The target was a YlbF family regulator from a Lachnospiraceae bacterium, or possibly one domain of that protein. Its site lay across helices on which hydrophobic side chains were interspersed with polar and charged ones, many of them acidic.

The target sequence was: MEQTLDRAVEVLIEQLLLTTEYTTYLKMKEKIEDDEECLNKIRRFRQLSDELQNLTDEQRIREAARIEAECDALCDDPRVLDFMQSEIDFVRLYQGIIGRIITEIDIED

The starting design, a 78-residue minibinder, was: SIVDDLREFAERLDRLYNKDPRKALFFFFLYIRVMKLYLRAEEEEDEEEREEALEIVAEILEMVVEMLDAFEEEEEEE

The two are predicted to dock like this:
């Protein structure tokens, strides 16, 4: 029984890896893997996201707005935008599956 | 529950993506960060440390929701 559930999960993962969303993500990743300028901007985006995690004071809203604006500016580079969107497209697919599981398996509150 | 709140936030982000994919991108990455923090918190075997970590995650999620609320209010005013 546990082995059957493990098999089902393996099949789901195999299908996720075959989706257009995942293969597009891999293509975008390959496009930028040697592009240090683009990679540095992506690293900066991730560093800025980390800063939000550390906000603990009254200036939180103003600092969050600054961080959001910098991240938005990094996405002016279409190489960065395309890669980041491809990653999120896959995340949206995955989150949709989680949502179906929760909705169709009625586990109240 | 924090799981329900995370799911509801992800559903909001999916709807935002249909309207403004570029802005939704930023909030999706914040969501990914919060989800990772949640998963890390659940890995704590010590109940007191786990509950403390989950409270922090809930506070961060509340902040991110407030940011999105502020963004949507500004969008409607324009």
């Amino acid at each position: 029984m546990e082995q059957t559930l493990d098999r089902a999960v393996e099949v789901l993962i195999e299908q996720l890896l075959l989706t257009t969303e995942y293969t597009t993500y891999l293509k975008m990743k390959e496009k930028i893997e040697d592009d240090e300028e683009c990679l540095n901007k992506i690293r900066r985006f991730r560093q800025l996201s980390d800063e939000l995690q550390n906000l603990t004071d009254e200036q939180r809203i103003r600092e969050a707005a600054r961080i959001e604006a910098e991240c938005d500016a990094l996405c002016d580079d279409p190489r960065v935008l395309d890669f980041m969107q491809s990653e999120i497209d896959f995340v949206r697919l995955y989150q949709g599956i989680i949502g179906r599981i929760i909705t169709e398996i009625d586990i109240e509150d | 529950s924090i799981v329900d709140d995370l799911r509801e936030f992800a559903e909001r982000l999916d709807r935002l993506y249909n309207k403004d994919p570029r802005k939704a991108l930023f909030f999706f990455f914040l969501y990914i960060r919060v989800m990772k923090l949640y998963l890390r918190a659940e890995e704590e075997e010590d109940e007191e440390e786990r509950e403390e970590a989950l409270e922090i995650v809930a506070e961060i999620l509340e902040m991110v929701v407030e940011m999105l609320d502020a963004f949507e209010e500004e969008e409607e005013e324009e």

All structures and binding outcomes described here were computed, and none was confirmed by experiment. In the starting model, binder helix 2 supplied most of the interface, lying against target residues including F45, L52, M84 and I88. Helix 1 met the region around target R92, and helix 3 reached target R60 and A64. Each round mutated the current lead, the best binder up to that point.

The first round combined D14->E, R22->Q and K23->N, which probably left the binder holding the target less tightly, as modelled. Binder D14 had formed a salt bridge with target R92, and binder R22 with target D72 and D76, while K23 had no stable partner. The mutant could not be placed reliably on the target. Losing the positive charge beside the aspartates was a plausible cause, although it was not tested alone.

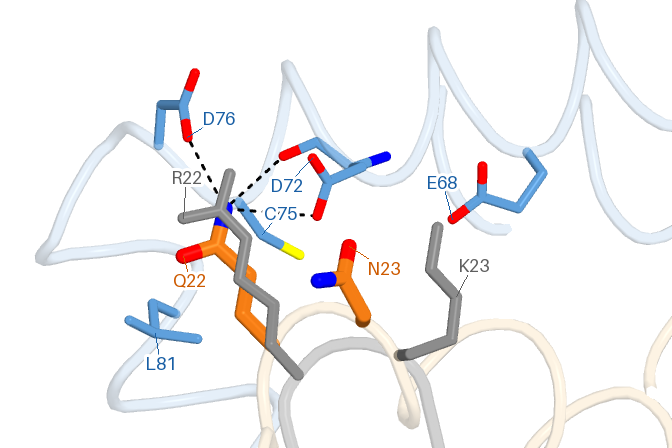
R22->Q and K23->N near target E68, D72, C75, D76 and L81, with old side chains in gray, new ones in orange and target residues in blue. Each close-up shows one of several predicted models, with close polar atoms joined by dashes; only those that persist from model to model count as bonds in the text.

In the second round, F29->Y, E59->S and M63->F were predicted to be favorable, and this design became the current lead. On helix 2, Y29 kept the ring's packing against target F45, M84 and I88, reached R46, and formed a hydrogen bond to E87. On helix 3, F63 added target L52 to the existing contact with R60, whereas position 59 stayed disengaged. Binder R33 also came to rest against target Q53. Either the hydroxyl beside a carboxylate or the new aromatic surface could have accounted for the gain.

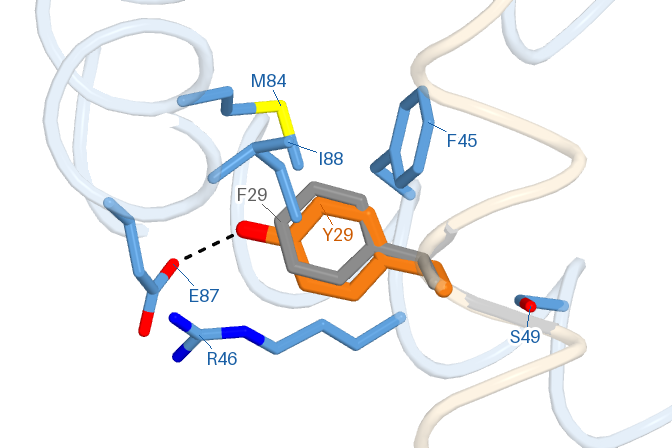
F29->Y among target F45, R46, S49, M84, E87 and I88.

The third round, F27->Y, registered as possibly neutral for predicted affinity and was not retained. Both rings only grazed target E68 from helix 2, so the added hydroxyl apparently found nothing useful to do.

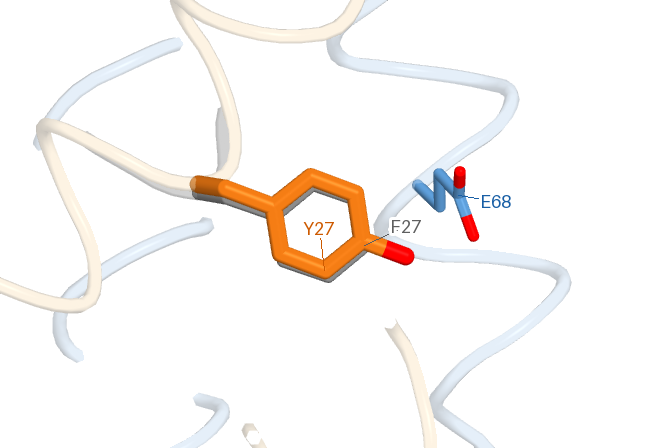
F27->Y beside target E68.

With I32->V and E42->Q in the fourth round, the modelled complex was likely no different in strength from that of the current lead, which stood. The smaller valine still met target V91, and binder position 42 made no lasting contact in either form. Binder Y29 gained target S49 but lost its hydrogen bond to E87 and its packing with I88, suggesting that neither was indispensable.

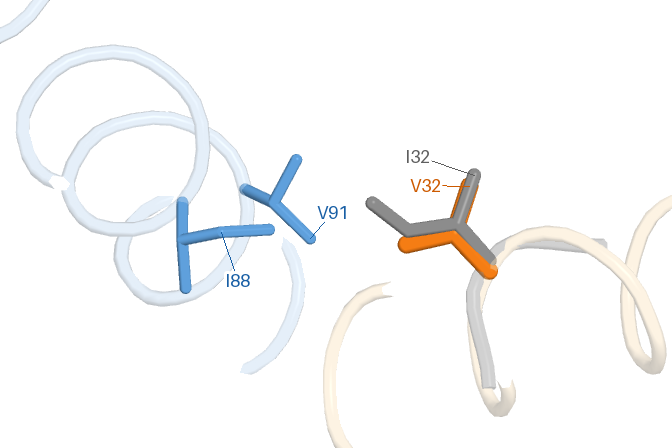
I32->V with target I88 and V91.

The fifth round introduced R22->Y, L25->Y and F26->Y, which according to the structural model greatly decreased binding. In the current lead, R22 paired with target D72 and D76, L25 lay against target M84, Q85 and I88, and F26 sat among target L52, I67, E68 and C71. No trustworthy arrangement emerged for the mutant, and it was discarded. Lost charge, crowding or the burial of hydroxyl groups could each have disrupted this stretch of helix 2.

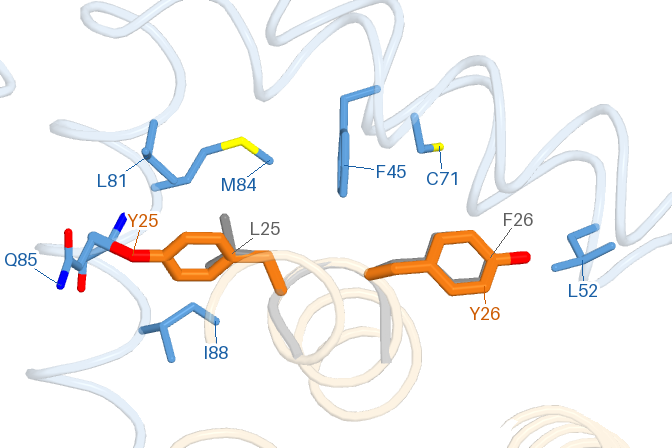
L25->Y and F26->Y with target F45, L52, C71, L81, M84, Q85 and I88.

In the sixth round, K36->G probably left predicted binding just as tight, and the current lead was kept. Neither residue engaged the target consistently. Glycine generally destabilizes helices, but no cost was evident at this point in helix 2.

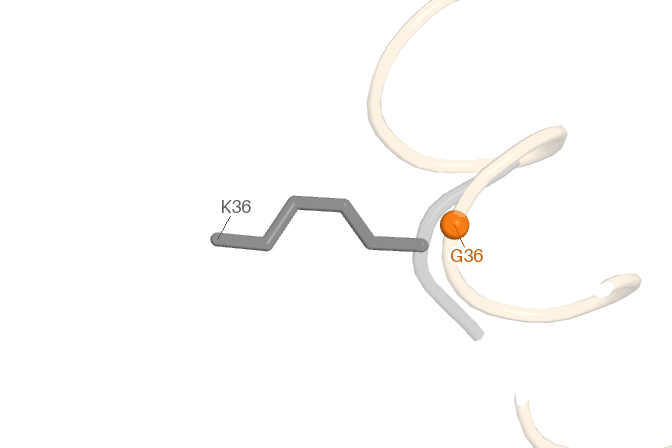
K36->G, with no target residue near enough to be drawn.

The seventh round paired F26->H with F63->Y and was computed to be strongly unfavorable. Binder F26 had occupied the largely nonpolar patch around target L52, I67 and C71, and binder F63 had touched target L52 and R60. The rejected mutant had no dependable placement from which to read new contacts. Together with the fifth round, this hinted that position 26 preferred a wholly nonpolar ring, though it was never mutated alone.

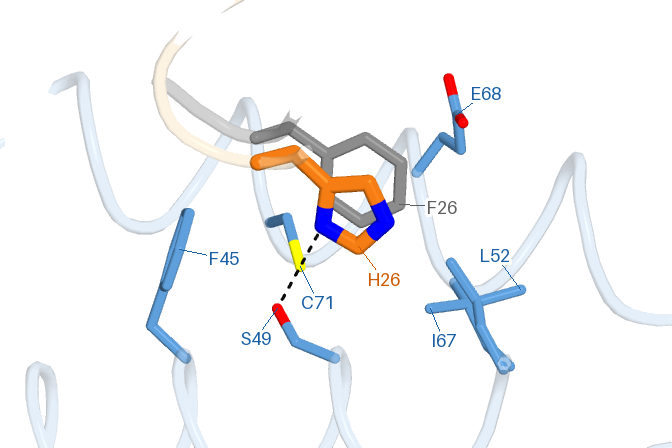
F26->H among target F45, S49, L52, I67, E68 and C71.

In the eighth round, R22->K and L37->D were flagged as possibly making no difference to predicted affinity, and neither was adopted. Lysine preserved the salt bridges to target D72 and D76 while giving up arginine's hydrogen bond to the D72 backbone, which suggested that charge was the main requirement. Binder position 37 only brushed target Q53 before and after, and binder F63 picked up target A64.

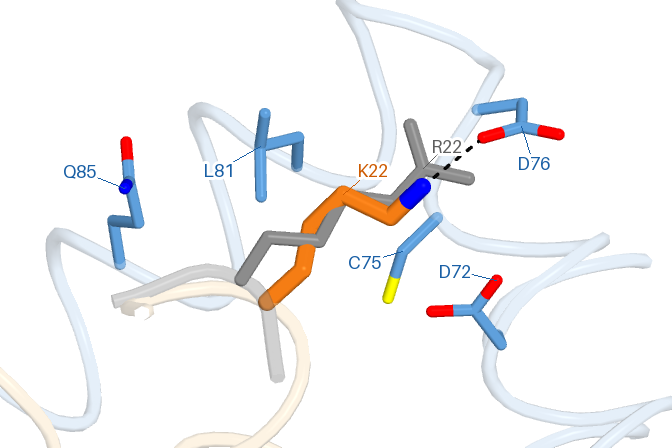
R22->K with target D72, C75, D76, L81 and Q85.

The complex bearing M67->R, in the ninth round, was expected to be about as tight as that of the current lead, which remained in place. On helix 3, methionine had rested against target L52 and A64. Arginine kept A64 and exchanged L52 for a salt bridge with target E68, apparently an even trade.

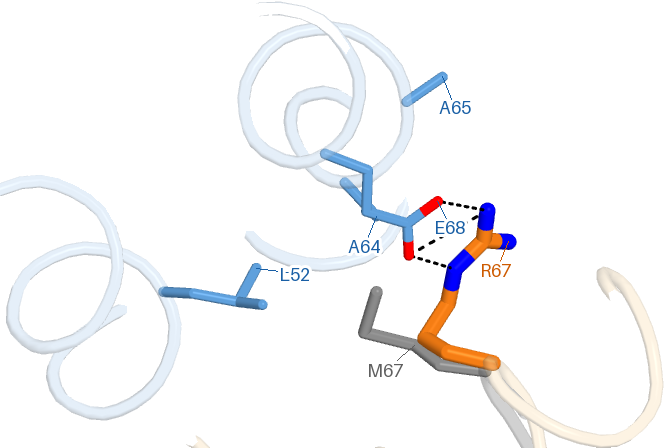
M67->R near target L52, A64, A65 and E68.

The tenth round brought together D14->Q, Y17->L and R33->Q, which decreased binding in the model and were dropped. The glutamines removed the salt bridges from binder position 14 to target R92 and from position 33 to target D50. Binder Y17 had lain against target I88, D89 and R92 and hydrogen-bonded to D89 and the Q85 backbone, whereas leucine retained only the packing with R92. Binder Y31 also lost its hydrogen bond to target Q95. The thinner polar network likely explained the decline, but no single mutation could be blamed.

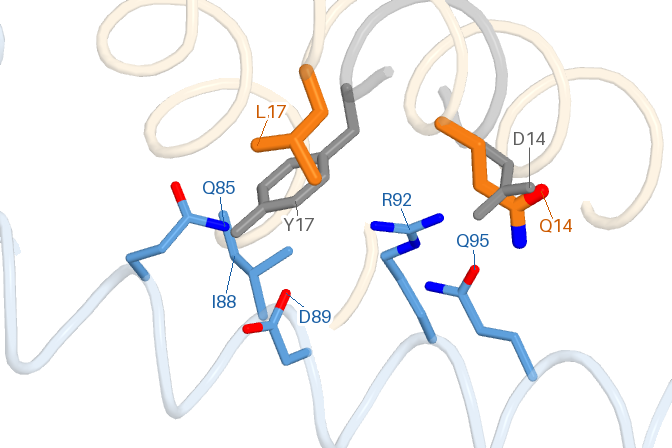
Y17->L and D14->Q facing target Q85, I88, D89, R92 and Q95.

In the eleventh round, R33->N alone probably tightened modelled binding, and it was carried forward. Asparagine gave up the salt bridge with target D50, stayed against Q53, and hydrogen-bonded to the backbone of target S49. A short amide may have suited this spot better than a long, flexible arginine, since exposed salt bridges often contribute little. The longer glutamine of the previous round had not made that backbone bond.

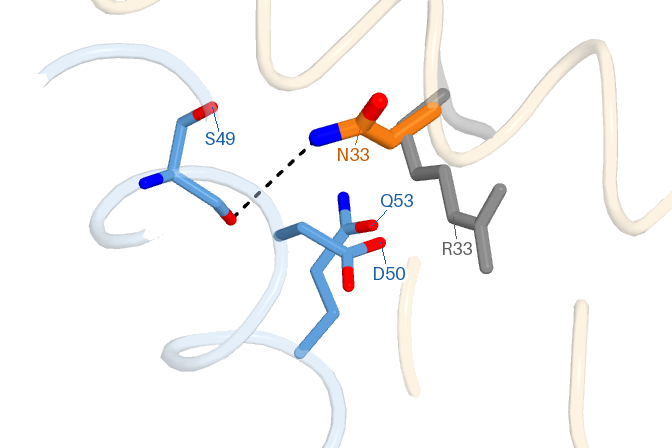
R33->N beside target S49, D50 and Q53.

The twelfth round combined K36->G with F71->H and was favorable in the prediction, so both entered the current lead. On helix 3, histidine lay against target E68 as phenylalanine had, but also formed a hydrogen bond to it. Binder G36 had no regular partner, and binder F63 lost touch with target L52. Because K36->G alone had been neutral in an earlier background, the likelier source of the gain was H71, a polar ring better matched to a carboxylate.

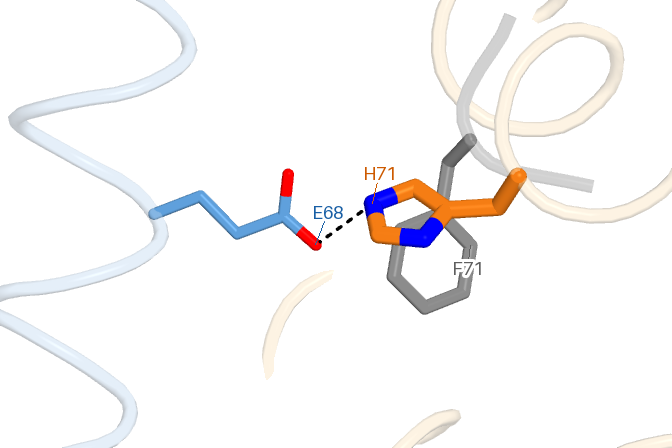
F71->H beside target E68.

In the thirteenth round, R22->K, K23->L and F28->R signalled a possible large loss of predicted affinity and were set aside. Binder K22 again kept the salt bridges to target D72 and D76, and L23, replacing a disengaged lysine, merely skimmed target E68. Binder R28 lay against target I88 and R92 as F28 had, but now put a positive charge next to R92. Binder N18 lost its hydrogen bond to that arginine, Y17 parted from target I88 and F26 from target F45, although S59 gained a hydrogen bond to target D57. Since K22 had been tolerated before, repulsion at position 28 was the most plausible explanation.

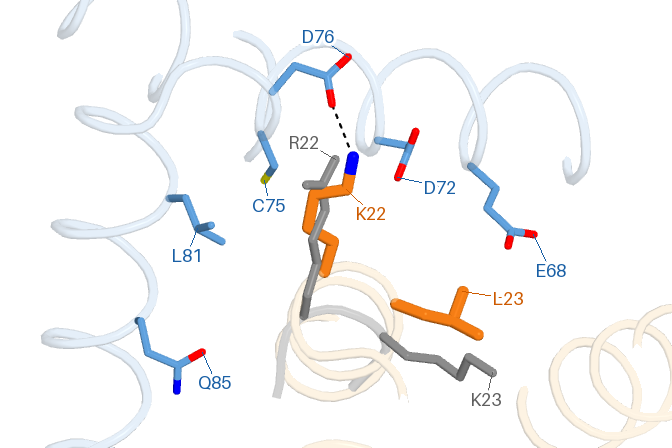
R22->K and K23->L with target E68, D72, C75, D76, L81 and Q85.

With L30->G, N33->R and L37->M in the fourteenth round, the computed complex was likely far looser than with the current lead, which was retained. Binder L30 had packed against target S49 and L52, whereas glycine scarcely reached the surface, and binder F26 lost target F45 and S49. Arginine at position 33 recovered the salt bridge to target D50 at the expense of hydrogen bonding to S49, while M37 met target Q53 as leucine had. Reversing an earlier gain probably contributed, perhaps compounded by lost packing and another glycine in helix 2.

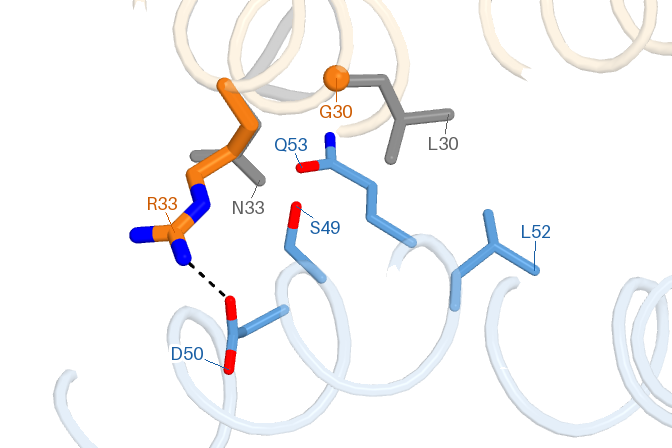
N33->R and L30->G opposite target S49, D50, L52 and Q53.

According to the structural model, R7->F in the fifteenth round left binding essentially unaffected, and it was not kept. Arginine had made only glancing contact with target I102 from helix 1, while phenylalanine settled against G99 and I102. The contacts did not explain why this extra packing brought no benefit.

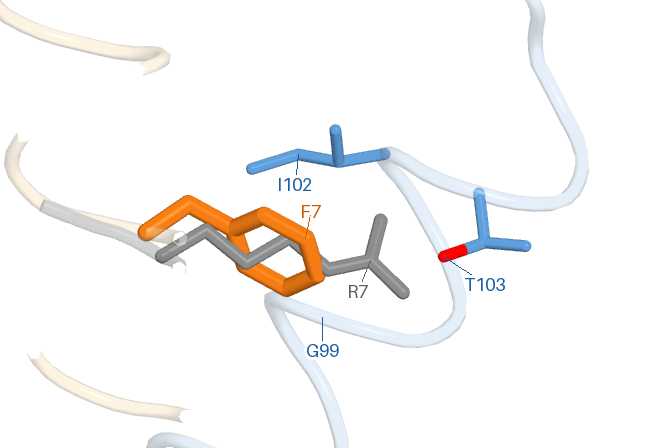
R7->F near target G99, I102 and T103.

In the sixteenth round, R7->K, Y17->E and L25->Y probably weakened predicted binding, leaving the current lead unchanged. Neither K7 nor E17 held the target steadily, so the hydrogen bonds and packing of binder Y17 around target Q85, I88, D89 and R92 disappeared. Binder Y25 hydrogen-bonded to target D89 but left M84. Elsewhere, binder N18 lost target R92 and F26 lost target S49 and I67, while K23 gained a salt bridge to target E68 and Y29 touched target S49. Removing Y17 was a reasonable suspect, as in the tenth round, but was again not isolated.

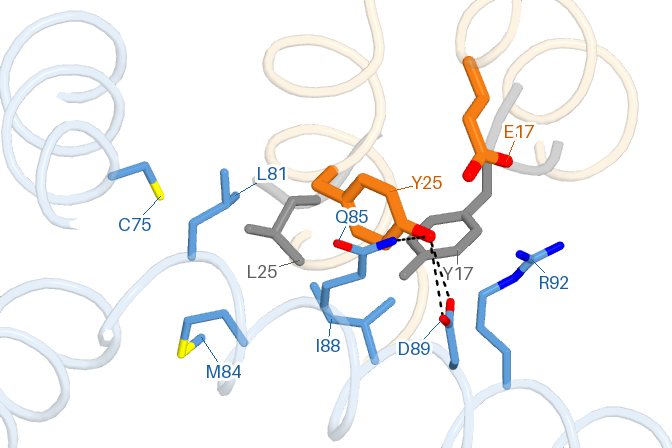
L25->Y and Y17->E with target M84, Q85, I88, D89 and R92.

The best design overall was that of the twelfth round, carrying F29->Y, R33->N, K36->G, E59->S, M63->F and F71->H. It was predicted to bind far better than the starting design, through a confidently modelled interface.

Its sequence was: SIVDDLREFAERLDRLYNKDPRKALFFFYLYINVMGLYLRAEEEEDEEEREEALEIVASILEFVVEMLDAHEEEEEEE

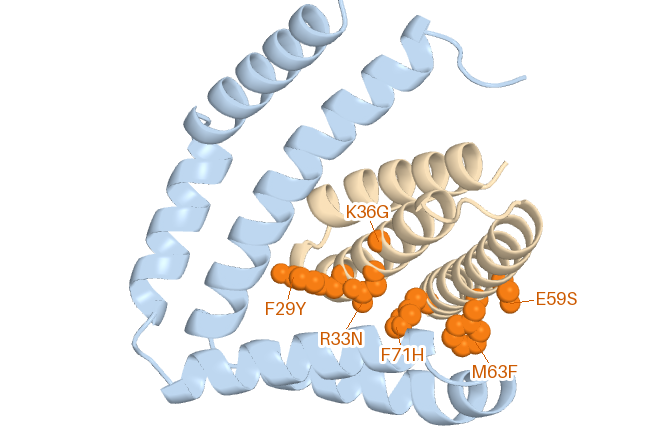
The whole final complex, with the target in pale blue, the binder in pale orange and side chains differing from the start as orange spheres.

Taken together, the predictions favored a binder with a hydrophobic face on helix 2, built from L25, F26, F28, Y29, L30 and either isoleucine or valine at 32. Around it they favored a positive residue at 22 for target D72 and D76, a short amide at 33 for target S49, and D14, Y17 and N18 around target D89 and R92. Rings able to hydrogen-bond to target E87 and E68, at binder positions 29 and 71, accompanied gains, as did phenylalanine at 63, although only N33 was shown to help by itself. Binder positions 7, 27, 36 and 67 tolerated the single mutations tried. On the less direct evidence of combined mutations, the predictions argued against removing the charge at 22, replacing Y17, putting tyrosine at 25 or a polar ring at 26, stripping the side chain from 30, and placing a positive charge at 28 beside target R92.